# Interface mutations in a nanobody directed at a DUF4158 domain-containing protein

Target, a DUF4158 domain-containing protein from unclassified Thermoactinomyces (possibly one domain of it): MSPAQAFIHRKELERVYKPSGEEVRFVYELTRGPKSLLSAMILLKTSQRLGYFPKLEEVPAQIVDYIRDRMKLPLLLL

Starting binder, a 112-residue nanobody (VHH): EVQLVESGGGLVQAGGSLRLSCVASGITSNLLAMAWYRQPPGNERDWVATILGDLTRYADSVKGRFTVSRDNAKNTLYLQMNSLEPEDTATYYCWDHNRRIWGQGTLVTVSS

Here is the predicted structure of the unmutated complex.
Amino acid sequence: MSPAQAFIHRKELERVYKPSGEEVRFVYELTRGPKSLLSAMILLKTSQRLGYFPKLEEVPAQIVDYIRDRMKLPLLLL
Amino acid sequence: EVQLVESGGGLVQAGGSLRLSCVASGITSNLLAMAWYRQPPGNERDWVATILGDLTRYADSVKGRFTVSRDNAKNTLYLQMNSLEPEDTATYYCWDHNRRIWGQGTLVTVSS
């Protein structure tokens, strides 16, 4: 566990990292496969906050898990 | 304030090539989630290509002829257009997906 993996409140996850339906469609049009779709969305959402693309292994697991969970329903509706 | 400025358009013969540029102006601008669109004369704006990191996708009409790329050090998005056809005639726009801003466009005219 890295020392930089701090707890992130649910409200912050929702405010900053929740994928919109339009963003899900955007990454879906770029790539396929659950791993590639997740990676693309993580890069999109984290870069919106950071202004650059992070290394995926440096993204806190809480953010990764939140994004993965929030993508399930929108992807089914495509 | 971030602005997108396209350049590189012009008149080219069918079969020719052009390279369009889209330069972001503004403090600490990065071209992270970007697309190219085009608007043929008298028509709607059509999607051409999208880039996010290493991921690229192209409209079927341009696959194999157009290549989108990005140079983050120069804050510049490129569209390399090869084997141009008269049907590629349009004003080309870059789109910043995250900031939801358009460039002002650059005209490409392909003569037969």

The site is largely helical. Target Phe26, Leu30, Ala40, Leu44 and the loop residue Phe53 supply a nonpolar surface, while target Glu22, Glu29 and Gln48 offer polar partners. The starting binder engages it through all three complementarity-determining regions (CDRs). Numbering is sequential along each chain and follows no antibody scheme, and residues belong to the binder unless marked as the target's.

All structures and outcomes here are computed, and no affinity has been measured. Each step mutates the best design so far, called the reference, and is compared with it.

## CDR2 and CDR1 at the nonpolar surface

Step 1 mutates Leu52 to Ile and Gly53 to Tyr, both in CDR2. The variant is predicted to be a far weaker binder than the reference. Leu52 normally lies against target Leu30, Ala40, Leu44 and Phe53, while Gly53 only grazes target Phe53. The variant cannot be placed reliably, so its contacts are unknown. Isoleucine branches closer to the backbone than leucine and may fit this surface poorly.

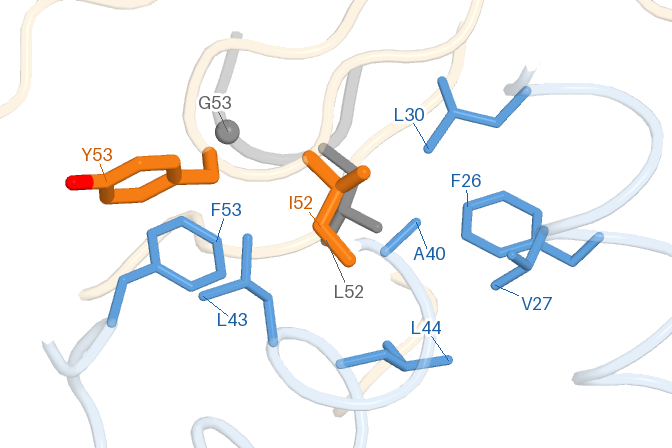
Leu52 to Ile and Gly53 to Tyr, with old side chains in gray, new ones in orange, and target residues including Leu30, Leu44 and Phe53 in blue. Throughout, dashed lines are the polar contacts of just the one model drawn; a bond that most other predictions lack is treated as absent in the text.

Step 2 mutates Gly53 to Tyr and Leu55 to Trp. In this variant, the modelled association with the target is far stronger than in the reference. Tyr53 rests against target Leu43 and Phe53, where glycine offered almost nothing. Trp55 keeps the leucine's contacts with target Leu30 and Ala40 and extends to target Thr31, Ser36, Ser39 and Leu43. Both rings plausibly bury more nonpolar surface, though their shares cannot be separated. Because Tyr53 is accommodated here, Ile52 is the likelier cause of the loss in step 1. The variant becomes the reference.

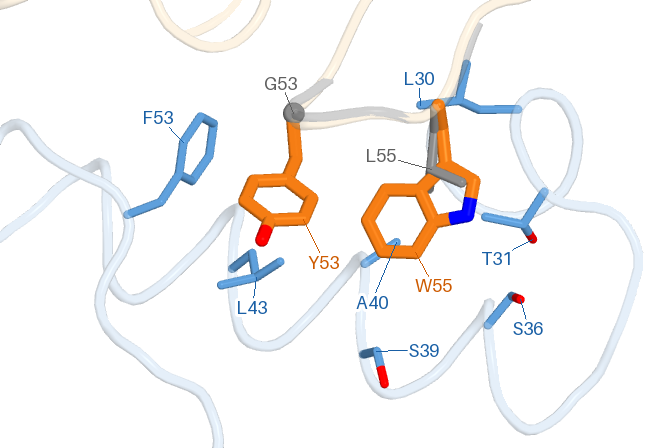
Gly53 to Tyr and Leu55 to Trp, with target Leu30, Thr31, Ser36, Ser39, Ala40, Leu43 and Phe53.

Step 3 mutates Leu32 to His in CDR1 and Leu52 to Tyr. The variant is expected to bind far less avidly than the reference. Leu32 ordinarily contacts target Ser47, Gly51, Tyr52 and Phe53, so both leucines meet the same target phenylalanine. No dependable model of the new complex emerges. Polar rings may be poor replacements for these aliphatic side chains, and both leucines stay.

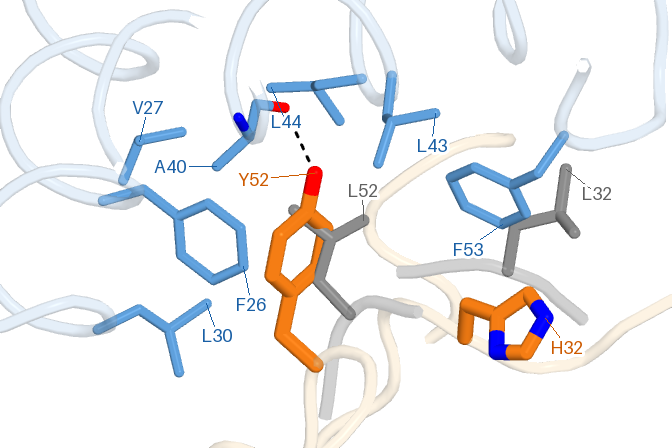
Leu32 to His and Leu52 to Tyr, with target residues including Phe26, Leu30, Leu44 and Phe53.

## The polar contacts at target Glu29 and Gln48

Step 4 mutates Thr56 to Val and Arg57 to Lys in CDR2. The change is predicted to be about neutral for binding. Residue 56 only brushes target Leu30 in either form. Lys57 still lies along target Glu29 and Leu30, but it lacks the arginine's hydrogen bond to the backbone of target Glu29 and sits near the like charge of target Arg32. That hydrogen bond therefore seems dispensable here. The reference is unchanged.

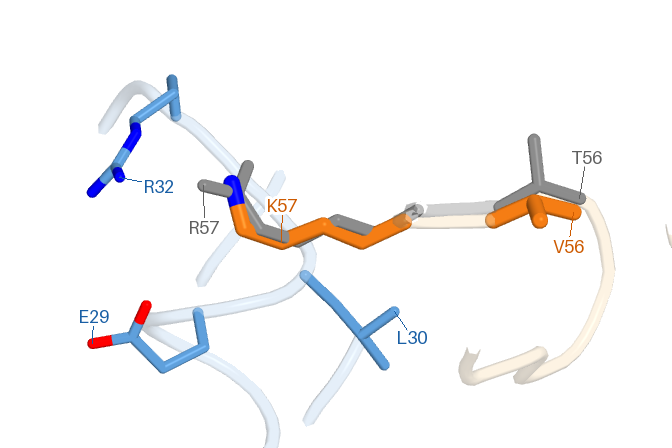
Thr56 to Val and Arg57 to Lys, with target Glu29, Leu30 and Arg32.

Step 5 mutates Leu32 to Ile and, in CDR3, Asn98 to Val. Together they greatly decrease the computed affinity. Ile32 keeps most of the leucine's contacts but loses target Tyr52, and Val98 touches target Gln48 without the asparagine's hydrogen bond. Elsewhere, His97 loses its hydrogen bond to target Glu22, and Arg57 comes near target Arg32. The β-branched residues may shift how the binder sits, and neither is kept.

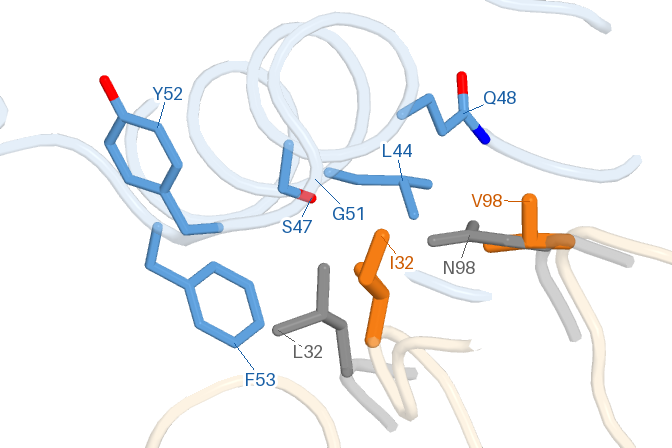
Leu32 to Ile and Asn98 to Val, with target residues including Ser47, Gln48, Tyr52 and Phe53.

## The surface around target Phe26 and Phe53

Step 6 mutates Leu52 to Asn and Tyr53 to Phe. The result is modelled as a far weaker binder than the reference, and its position on the target is uncertain. The change at 53 removes only a hydroxyl, whereas Asn52 would put an amide among nonpolar target side chains. The cost of burying that amide is the more plausible explanation.

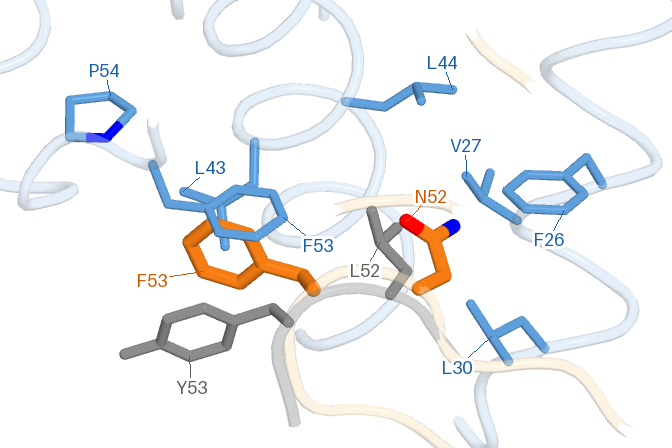
Leu52 to Asn and Tyr53 to Phe, laid onto the earlier design's pose, with target residues including Leu30, Leu43, Leu44 and Phe53.

Step 7 mutates Leu32 to Ser and, in CDR2, Thr50 to Tyr. Predicted binding is far weaker in this variant than in the reference. There is no trustworthy structure, so only the old contacts offer clues. Serine may be too small and polar to cover the stretch from target Ser47 to Phe53, and tyrosine may be too large for the place where Thr50 meets target Phe26 and Leu30.

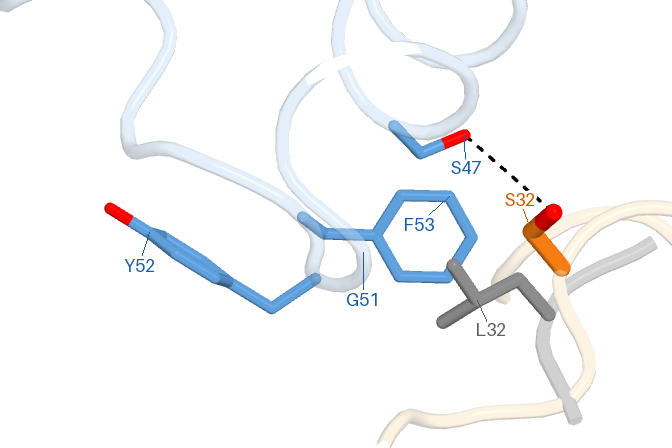
Leu32 to Ser, with target Ser47, Gly51, Tyr52 and Phe53.

Step 8 mutates Thr50 to Ile and Thr56 to Tyr. This variant is expected to bind much less avidly than the reference. It has no well-defined placement, and the old contacts do not explain the loss, since isoleucine would seem to suit target Phe26 and Leu30. Steps 7 and 8 both enlarge residue 50, which suggests limited room there, but neither tests it alone.

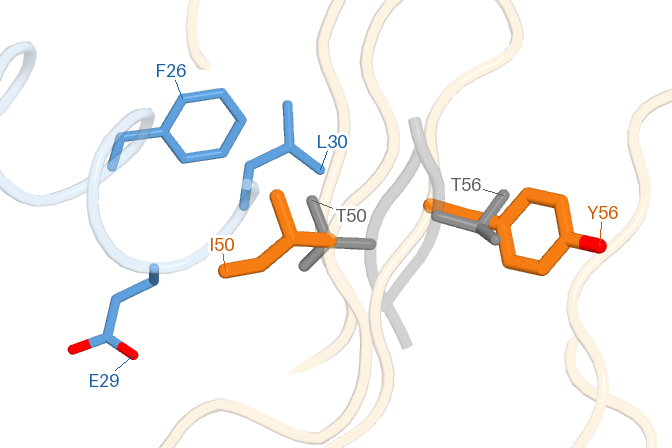
Thr50 to Ile and Thr56 to Tyr, with target Phe26, Glu29 and Leu30.

Step 9 mutates Leu52 to Phe and Tyr53 to Asn. The change severely hurts predicted binding. Phe52 keeps the leucine's partners and adds target Phe26 and Leu43, while Asn53 retains target Phe53 but gives up target Leu43. Thr50 leaves target Leu30, and hydrogen bonds disappear between Asn30 and the backbone of target Gly51 and between His97 and target Glu22. The larger ring may gain its own contacts by displacing the rest of the binder, although the shorter residue 53 could also contribute.

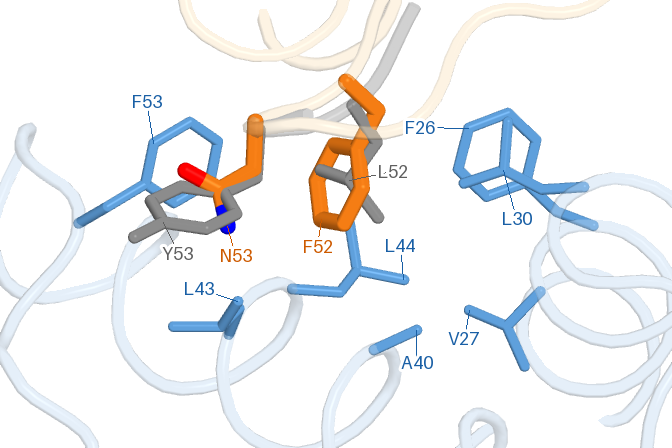
Leu52 to Phe and Tyr53 to Asn, with target residues including Phe26, Leu30, Leu43 and Phe53.

Step 10 mutates Ala33 to Gln in CDR1 and Tyr53 to Val. These mutations sharply lower the computed affinity and leave no reliable bound arrangement. In the reference, the methyl group of Ala33 meets target Phe26, where glutamine may not fit. Valine may also cover target Leu43 and Phe53 less well than tyrosine. The design from step 2 remains the reference.

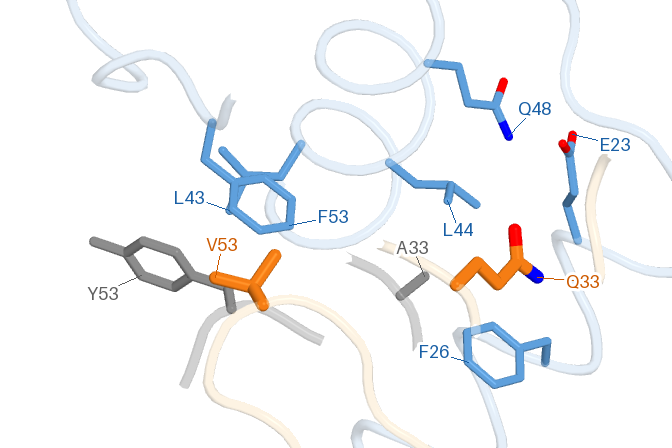
Ala33 to Gln and Tyr53 to Val, with target residues including Glu23, Phe26, Leu43 and Phe53.

## CDR3 and target Glu22

Step 11 mutates Arg57 to Lys and His97 to Ile. The variant is predicted to be a weaker binder than the reference and is set aside. Lys57 behaves as in step 4. Ile97 stays against target Phe26 but cannot make the histidine's hydrogen bond to target Glu22. Leu52 also gains target Phe26, and Trp55 loses target Ser36. Since Lys57 was tolerated earlier, the loss probably stems from residue 97.

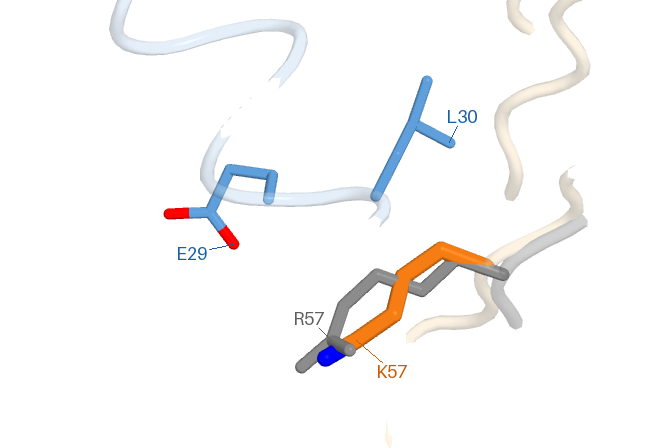
Arg57 to Lys, with target Glu29 and Leu30.

Step 12 mutates Asn98 to Phe and Arg100 to Lys. Here the modelled interaction is stronger than in the reference. Residue 98 gives up its hydrogen bond to target Gln48 and instead lays its ring against target Glu22, Glu23, Phe26 and Leu44. Lys100 preserves the salt bridge to target Glu22. Elsewhere, Leu52 exchanges target Ala40 for target Phe26, Leu32 loses target Gly51 and Tyr52, and Arg57 approaches target Arg32. Burial of the new ring plausibly outweighs these losses, though it is not tested alone. Both mutations enter the reference.

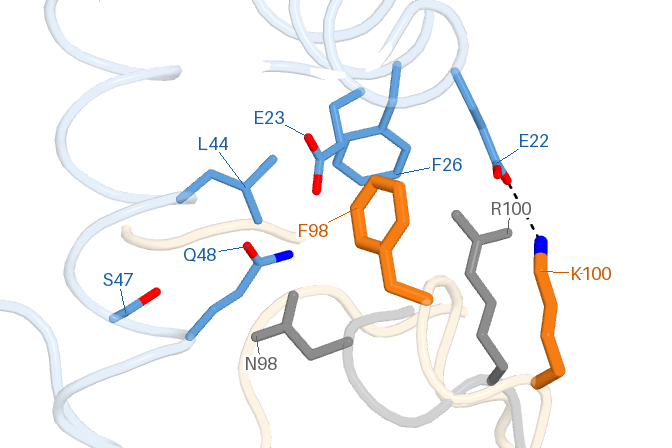
Asn98 to Phe and Arg100 to Lys, with target residues including Glu22, Glu23, Phe26, Leu44 and Gln48.

## The CDR2 and CDR3 sides of the site

Step 13 mutates Tyr53 to Gln and Trp55 to Phe. The variant is expected to bind more avidly than the reference. Gln53 still reaches target Leu43 and Phe53, Phe55 touches the same target residues as tryptophan, and Leu52 regains target Ala40. Such similar contacts explain little of the gain, although the smaller side chains may let CDR2 settle more closely. This variant becomes the reference.

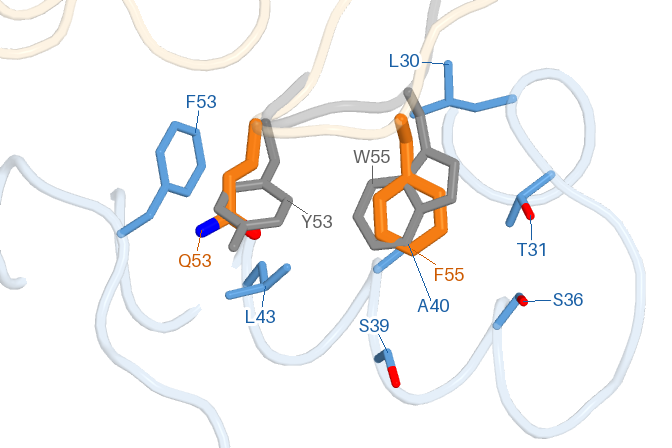
Tyr53 to Gln and Trp55 to Phe, with target residues including Leu30, Ser36, Ala40, Leu43 and Phe53.

Step 14 mutates Phe55 to Val and Lys100 to Tyr. The change badly hurts predicted binding, and the complex cannot be modelled with confidence. Valine is probably too short to span the patch from target Leu30 to Leu43, and uncharged tyrosine cannot form the salt bridge to target Glu22. Either loss could be responsible, and neither mutation is kept.

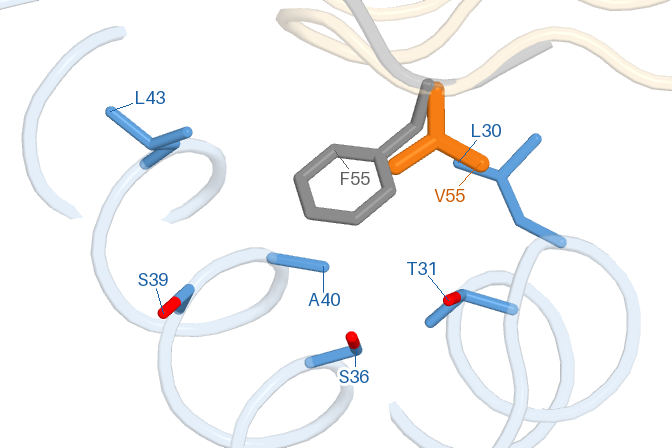
Phe55 to Val, laid onto the earlier design's pose, with target Leu30, Thr31, Ser36, Ser39, Ala40 and Leu43.

Step 15 mutates Gln53 to Gly and Phe98 to Asn, restoring the starting residues. This decreases the computed affinity, so the reference stands. Gly53 loses target Leu43 and scarcely reaches target Phe53. Asn98 recovers its hydrogen bond to target Gln48 but forfeits the ring's contacts, while Leu32 regains target Tyr52 and Leu52 loses target Phe26. In line with steps 2 and 12, side-chain coverage at these positions appears to be worth more than that hydrogen bond.

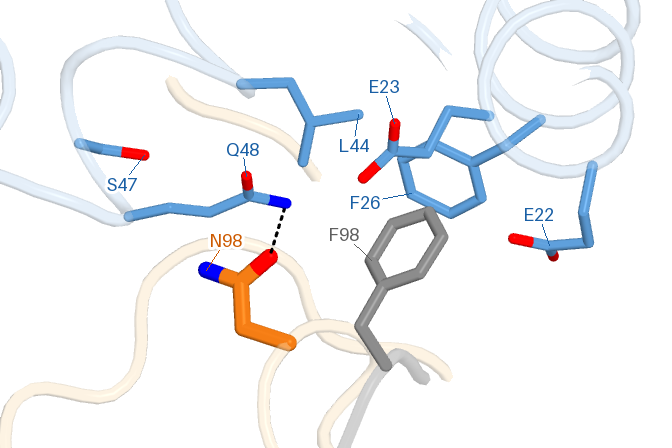
Phe98 to Asn, with target Glu22, Glu23, Phe26, Leu44, Ser47 and Gln48.

Step 16 mutates Thr56 to Ile and Lys100 to Gly. The variant is predicted to be a far weaker binder than the reference. Ile56, like threonine, only skims target Leu30, whereas Gly100 loses the salt bridge to target Glu22 and makes no lasting contact. Given the tolerance of Val56 in step 4, the missing charge is the likelier cause, perhaps compounded by greater flexibility in CDR3.

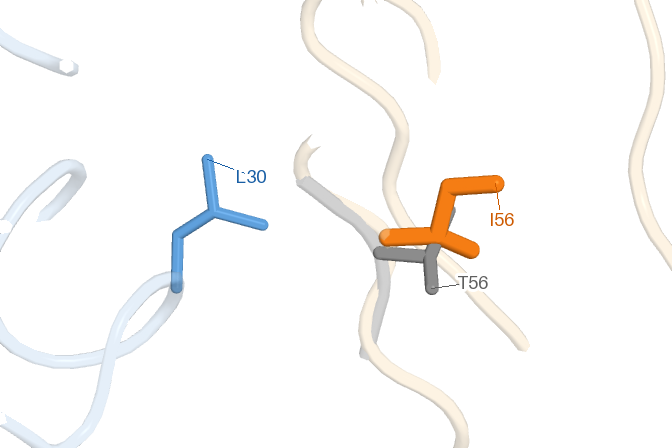
Thr56 to Ile, with target Leu30.

## The interface as a whole

The best design overall is the reference from step 13: EVQLVESGGGLVQAGGSLRLSCVASGITSNLLAMAWYRQPPGNERDWVATILQDFTRYADSVKGRFTVSRDNAKNTLYLQMNSLEPEDTATYYCWDHFRKIWGQGTLVTVSS

It differs from the start by Gly53 to Gln, Leu55 to Phe, Asn98 to Phe and Arg100 to Lys. Its predicted binding is far stronger than that of the starting design, and its interface is modelled with confidence.

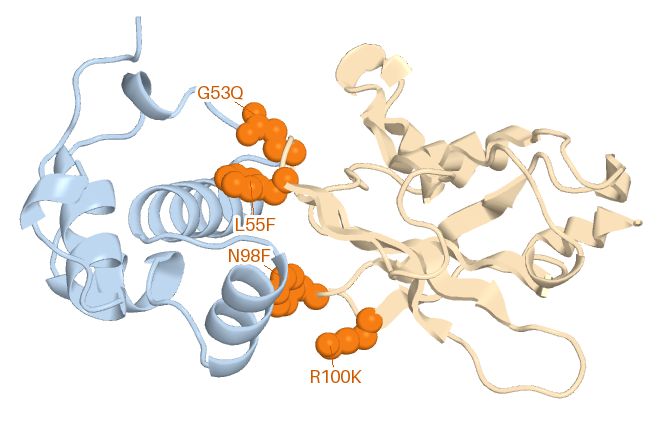
The whole final complex, with the target in pale blue, the binder in pale orange and the side chains that differ from the start as orange spheres.

The predictions favor broad coverage of the target's nonpolar surface together with polar contacts to target Glu22, although paired mutations make each assignment an inference. In CDR2, they favor leucine at 52, a long side chain such as glutamine or tyrosine at 53 that reaches target Leu43, and an aromatic ring at 55. In CDR3, they favor a hydrogen-bonding histidine at 97, phenylalanine at 98 against target Phe26 and Leu44, and a positive charge at 100. Positions 56 and 57 appear to accept conservative changes.

The predictions disfavor every tested variant that replaces Leu32 or Leu52, even with isoleucine, enlarges Ala33 or Thr50, or removes the charge at 100. They favor leaving those close-fitting residues and that charge in place, and adding contact at 53, 55 and 98.